The target is a DUF2442 domain-containing protein from Gammaproteobacteria, possibly one domain of a longer chain, and the binder is a 91-residue minibinder.

Target sequence: MPTPIKWRVNAVEVVGHLSLLVTFNDGTQGRVTIAPQWLTGVFADLQQPDMFKAVFVEHGAVTWENGLDLDPKSMYDAIAAHGHYNIV

Starting binder: HKLSLSELIAVALSPGILPASEKFREFAKYASKSQILELRNKFANSKLAKEFLKRRKEVKKKALSDEEFDKGMDEVTEEFATKFAKELKNQ

Here is the predicted structure of the unmutated complex.
Amino acid sequence: MPTPIKWRVNAVEVVGHLSLLVTFNDGTQGRVTIAPQWLTGVFADLQQPDMFKAVFVEHGAVTWENGLDLDPKSMYDAIAAHGHYNIV
Amino acid sequence: HKLSLSELIAVALSPGILPASEKFREFAKYASKSQILELRNKFANSKLAKEFLKRRKEVKKKALSDEEFDKGMDEVTEEFATKFAKELKNQ
Repeated sequence: MPTPIKWRVNAVEVVGHLSLLVTFNDGTQGRVTIAPQWLTGVFADLQQPDMFKAVFVEHGAVTWENGLDLDPKSMYDAIAAHGHYNIV
Repeated sequence: HKLSLSELIAVALSPGILPASEKFREFAKYASKSQILELRNKFANSKLAKEFLKRRKEVKKKALSDEEFDKGMDEVTEEFATKFAKELKNQ
């Protein structure tokens, strides 16, 4: 019976253009922004607002239907240290 | 320290912008952000990209535990990093 790992995500909300509010199992919360140069080719659909808003949590990771996901531990470490994570 | 091409690509394909697993996080210490971004964008425009995303979705659907999920995601990342490195060397 595994205890929930603190750096896994339990909630995500879109709060702006390429911007998320992410909440982790221990209650840590912070903003994540993604610079558009990271969303090219097969990933480019996420720059469309309707696609970006369709974000969800799966296996403790922020995920989209196209298969893209964000590393929860990297987000957790940045948010715990700095209150936010800007992917630039 | 110098990473192999497949190790650089594995960093570029890891979930998010920085590597997810301890193995790939160690590699990231030796790669510049511009190298990672360049390789990620080349991969995203390659013939392998759609299959890569399909394989990641299959791992997410089939995994029954966090351990199984983590292992499966690392395996897909390593497989496609190796495939893409071979393609780049053959050009």

The target's site includes nonpolar Trp38, Val42 and Phe43, a loop running from Glu65 to Asp71, and Arg8 and His59. Every structure and binding effect here comes from computer prediction, not laboratory testing. Each candidate makes replacements in the parent, the best binder so far.

How is the predicted binding of G16Y/L53S best characterised? As impaired. Binder Leu53, in helix 4, rests against target Val42, Phe43 and Gly67, whereas serine only grazes Asn66. The new loop tyrosine finds no steady partner, and the pose shifts. Lost nonpolar contact is a plausible cause, though either replacement could contribute.

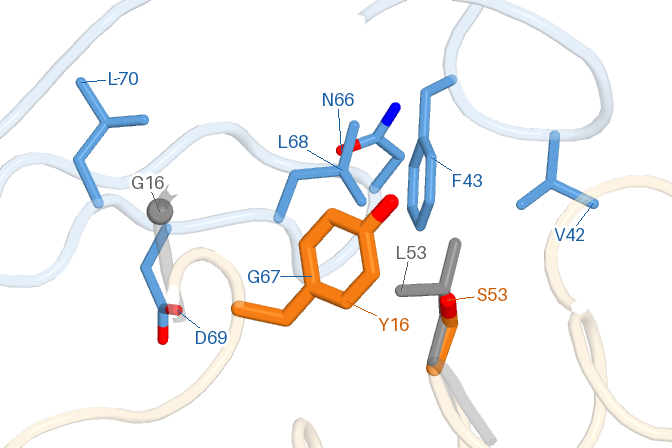
G16Y/L53S near target Val42, Phe43 and Gly67, with old side chains gray, new ones orange and target residues blue. Each close-up shows one of several predicted models, with close polar atoms joined by dashes; the description keeps to bonds found in a majority of the models.

Would A49M disrupt binding? No, predicted binding looks undisturbed. Alanine in helix 4 already meets target Val42, and the longer methionine only skims it. The parent stays.

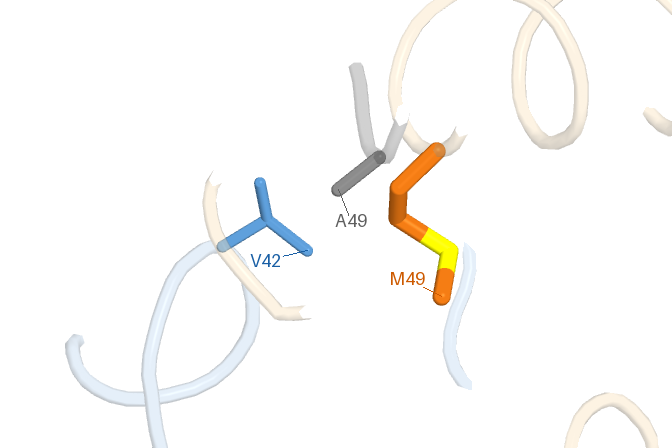
A49M beside target Val42.

What is the expected affinity change for L18D/N41L? A decrease. The loop aspartate gains contact with target Ala78 and Tyr85, but leucine in helix 3 cannot keep asparagine's hydrogen bond to target Thr40. Binder Ile17 and Ile36 also leave target Trp38, so the losses may outweigh the gain.

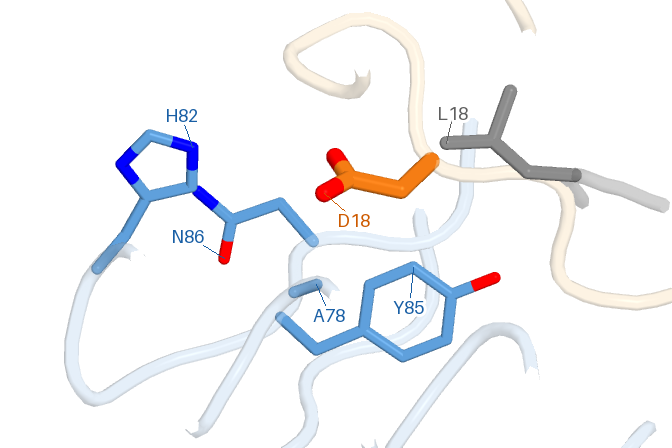
L18D near target Ala78 and Tyr85, with the old binder overlaid on the new pose.

What binding outcome is predicted for A44Y/L53H? Impaired binding. Tyrosine in helix 3 touches target Val42 and Phe43 but loses alanine's backbone hydrogen bond to Val42. Histidine keeps only target Gly67 among leucine's partners. Either may spoil the close fit here.

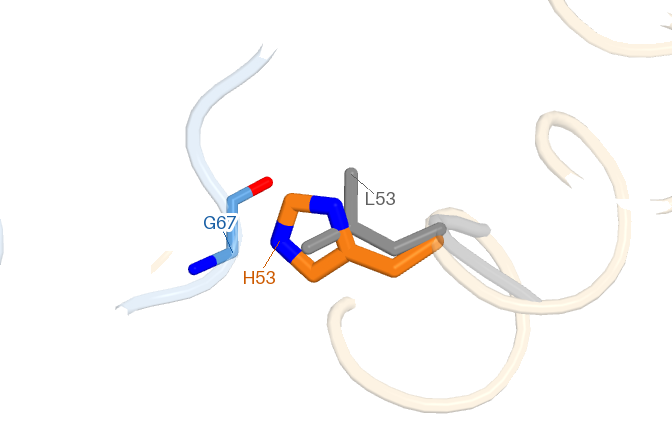
L53H beside target Gly67, with the old binder overlaid on the new pose.

Would L18F weaken binding? No, the prediction is about level. Both side chains merely brush target Asp71, Ser74 and Tyr85, so the ring adds little.

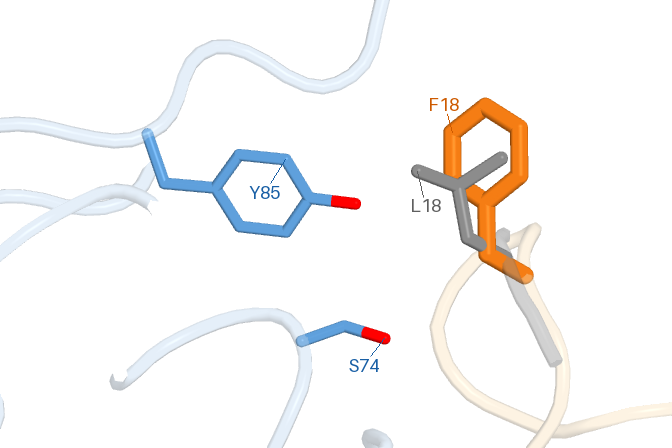
L18F near target Ser74 and Tyr85.

What affinity change is expected from A20S? None to speak of. The loop alanine's contact with target Asp71 fades with serine, apparently at little cost.

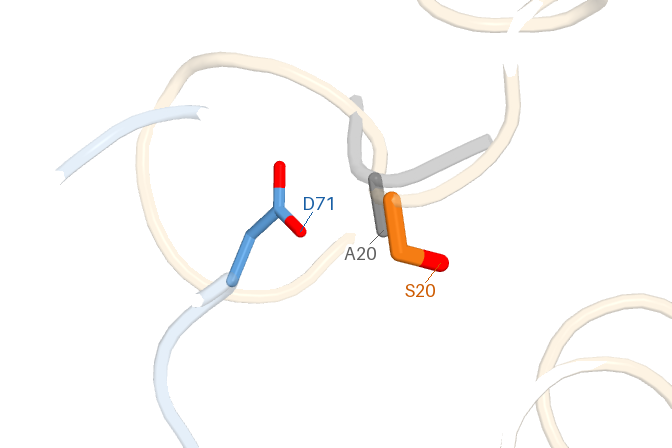
A20S beside target Asp71.

How does A20G/L53V fare in predicted binding? It is essentially unchanged. Glycine lets go of target Asp71, while valine holds Val42 and Gly67 but not Phe43. A branched nonpolar side chain seems to preserve enough of leucine's role.

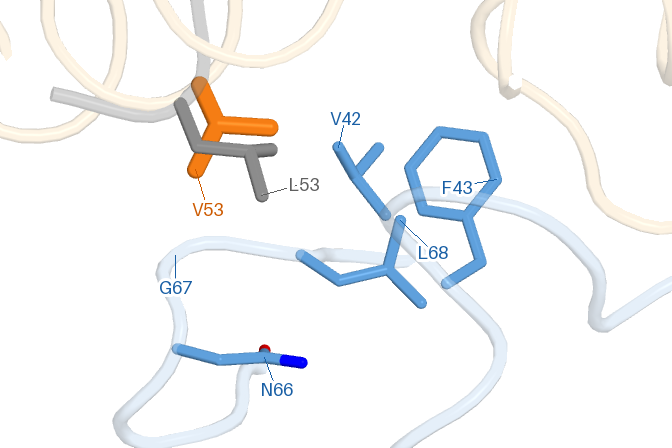
L53V near target Val42, Phe43 and Gly67.

Would K60Y/D66E disrupt binding? No, modelled binding holds, although the pose shifts. In helix 4, tyrosine trades lysine's salt bridge with target Asp69 for a hydrogen bond. In helix 5, glutamate gives up aspartate's salt bridge with target Arg8 and touches Trp7. New contacts may offset the old, and the parent stays.

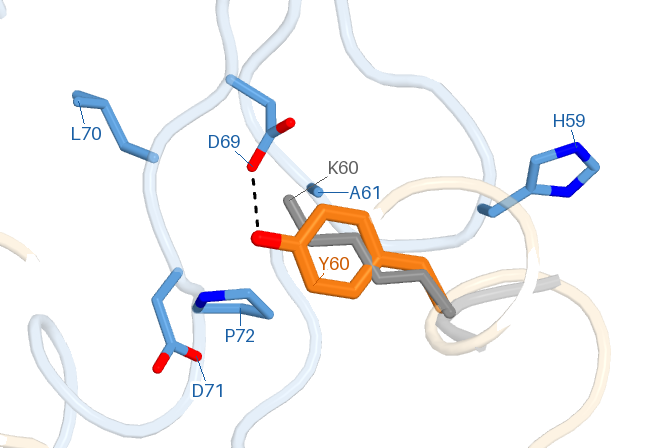
K60Y near target Ala61, Asp69 and Pro72, with the old binder overlaid on the new pose.

What is the expected affinity change for P19G? An increase, and this candidate becomes the parent. The loop loses a backbone hydrogen bond to target Ser74, but binder Phe43 and Phe52 now reach target Phe43, and binder Leu53 reaches target Leu68. Swapping rigid proline for flexible glycine may let the helices settle against this nonpolar surface.

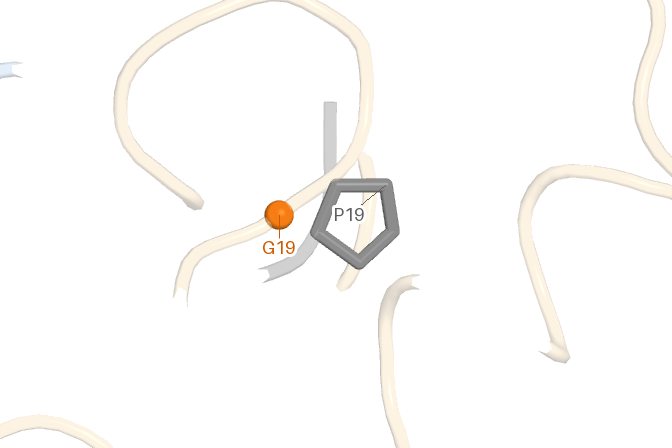
P19G, with no target residue close enough to be drawn.

How is the predicted binding of R56M/F69Y best described? As impaired. Methionine in helix 4 still touches target Gly67 but loses arginine's hydrogen bond to that backbone and its salt bridge with Asp69. Tyrosine in helix 5 stays against target His59 and hydrogen-bonds to Asp69. This candidate cannot separate their effects.

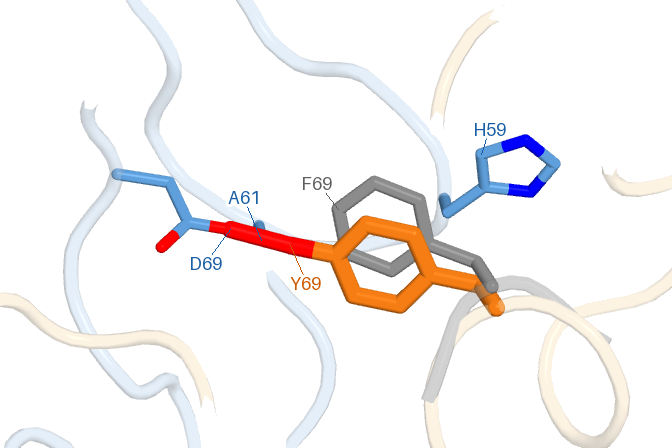
F69Y near target His59, Ala61 and Asp69.

Would P15H/L18F undermine binding? No, it looks undisturbed in the prediction. Both loop positions make only glancing contact in the parent. Histidine finds no lasting partner, and phenylalanine just skirts target Asp69, Leu70 and Asp71.

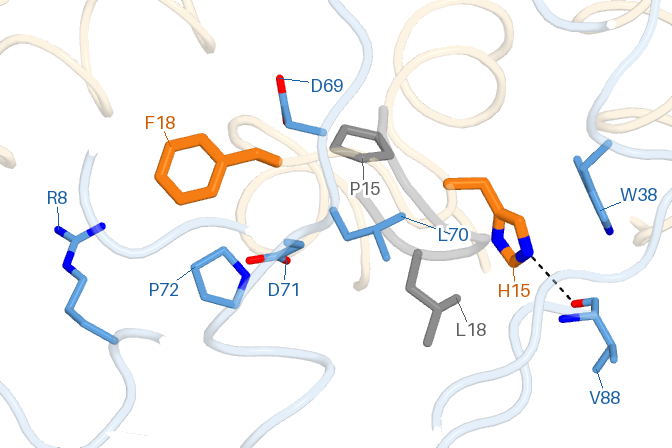
P15H/L18F near target Asp69, Leu70 and Asp71, with the old binder overlaid on the new pose.

What affinity change is expected from L53A? A decrease. Leucine spans target Val42, Phe43, Gly67 and Leu68, while alanine scarcely reaches Asn66 and Gly67. This lone replacement suggests that the position needs nonpolar bulk, consistent with the tolerated valine and the poorer candidates carrying serine or histidine.

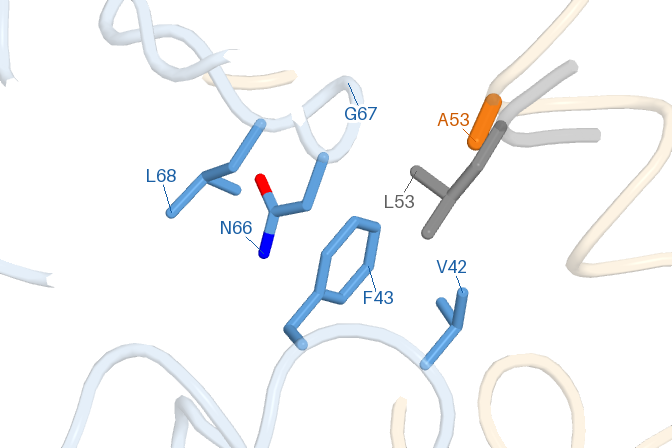
L53A near target Val42, Phe43 and Leu68.

What binding outcome is predicted for I17L/R40E? Unchanged binding. The loop leucine keeps target Trp38 and exchanges Ile87 for Leu68. Glutamate in helix 3 loses arginine's hydrogen bond to the target Trp38 backbone, yet still lies against Trp38 and Phe43. Positive charge therefore seems dispensable here.

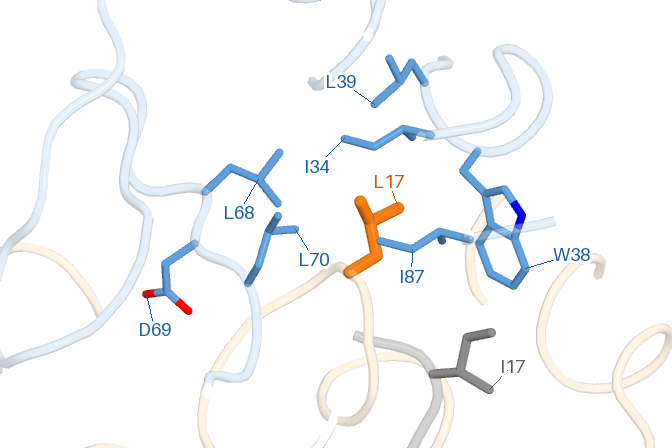
I17L near target Trp38, Leu68 and Ile87, with the old binder overlaid on the new pose.

Would K57Q disrupt binding? No, computed binding is much the same. Glutamine in helix 4 keeps lysine's contact with target Asn66 and adds a hydrogen bond to the Glu65 backbone, without evident benefit.

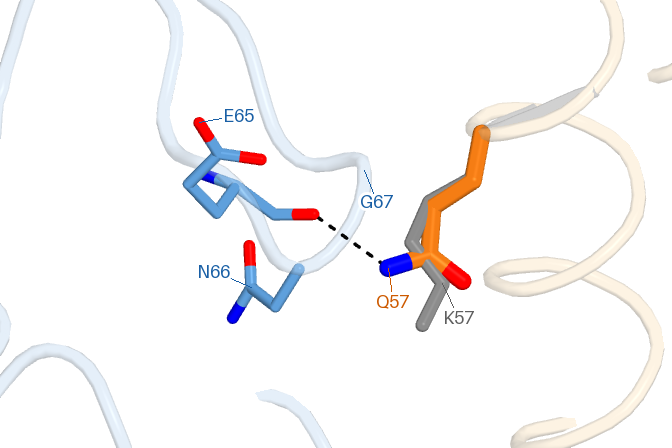
K57Q near target Glu65 and Asn66.

What is the expected affinity change for R40S/R56T? None to speak of. Serine keeps target Trp38 but loses Phe43, and threonine gives up the salt bridge with target Asp69. New hydrogen bonds elsewhere, including binder Asn45 to target Thr40, may compensate. Losing that salt bridge is thus an incomplete explanation for the poorer R56M/F69Y result.

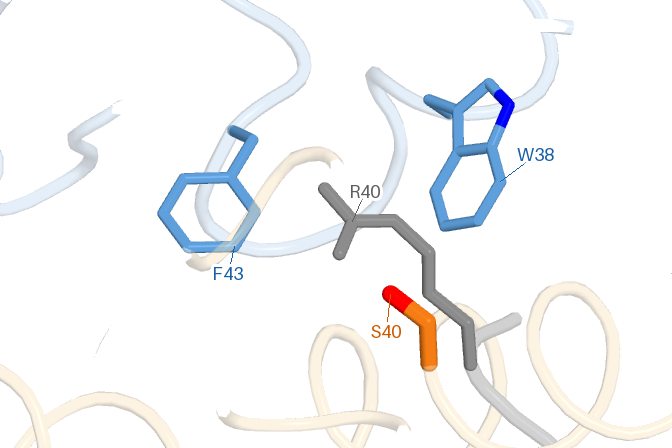
R40S near target Trp38 and Phe43.

How is the predicted binding of R40F/F69Y best characterised? As improved, making this candidate the parent. Phenylalanine gives up arginine's hydrogen bond but lies against target Trp38 and Phe43, aromatic neighbours that plausibly suit a ring. Tyrosine keeps target His59, and binder Lys60 gains a salt bridge with target Asp69. Neither replacement appears alone, so the credit stays with the pair.

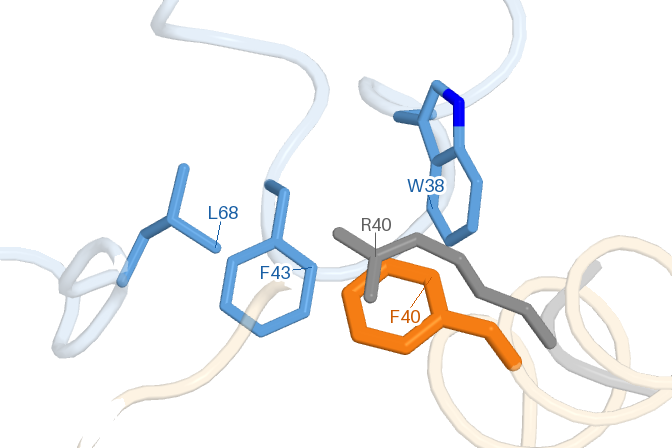
R40F near target Trp38, Phe43 and Leu68.

Would K33I disrupt binding? Yes, predicted binding is weakened. Lysine and isoleucine in helix 3 both touch target Trp38, and other contacts are gained, so the contacts do not explain the decline. The parent stays.

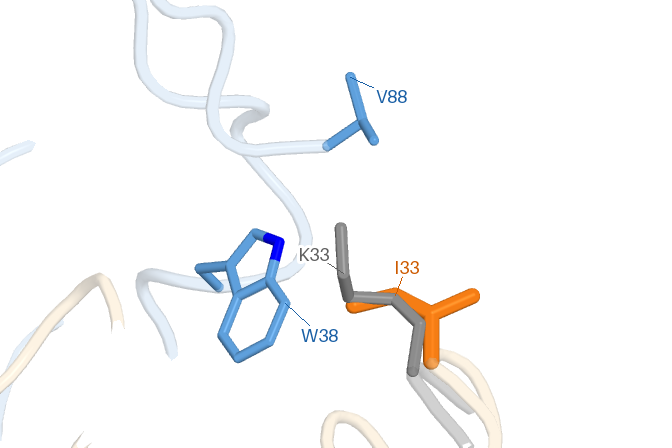
K33I near target Trp38 and Val88.

The best design overall carries P19G/R40F/F69Y. It is predicted to bind far better than the start, with a confidently modelled interface.

Final binder: HKLSLSELIAVALSPGILGASEKFREFAKYASKSQILELFNKFANSKLAKEFLKRRKEVKKKALSDEEYDKGMDEVTEEFATKFAKELKNQ

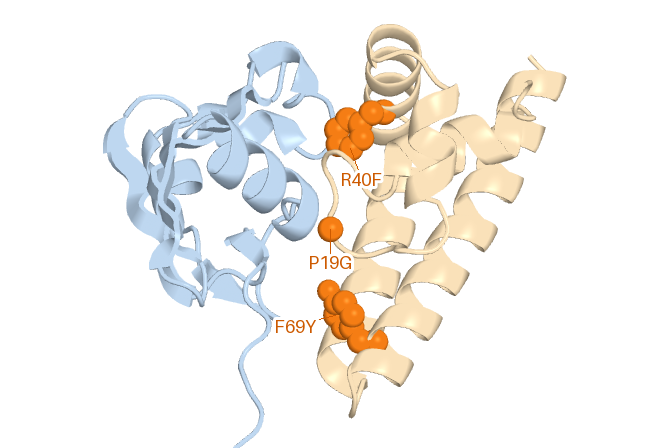
The whole final complex, with the target pale blue, the binder pale orange and side chains that differ from the start as orange spheres.

What does this target want from a binder? The predictions favor nonpolar cover for target Trp38, Val42 and Phe43. Binder Ile17, Ile36, Leu37 and Phe40 surround the tryptophan, while Leu53 meets the valine and phenylalanine. Position 53 appears to need a branched nonpolar side chain, leucine or valine. Small Ala44 and polar Asn41 and Asn45 supply hydrogen bonds around target Thr40 to Val42. Glycine is favored at binder position 19, as is Phe40 paired with Tyr69, which rests against target His59.

Complementary charges complete the modelled interface: binder Arg56 and Lys60 meet target Asp69, binder Arg25 meets target Asp71, and binder Glu22 and Asp66 meet target Lys73 and Arg8, respectively. Several of these salt bridges can be lost with little predicted cost.

The predictions argue against alanine at binder position 53 and isoleucine at 33. They also discourage the pairs G16Y/L53S, A44Y/L53H, L18D/N41L and R56M/F69Y, although the blame within each remains uncertain.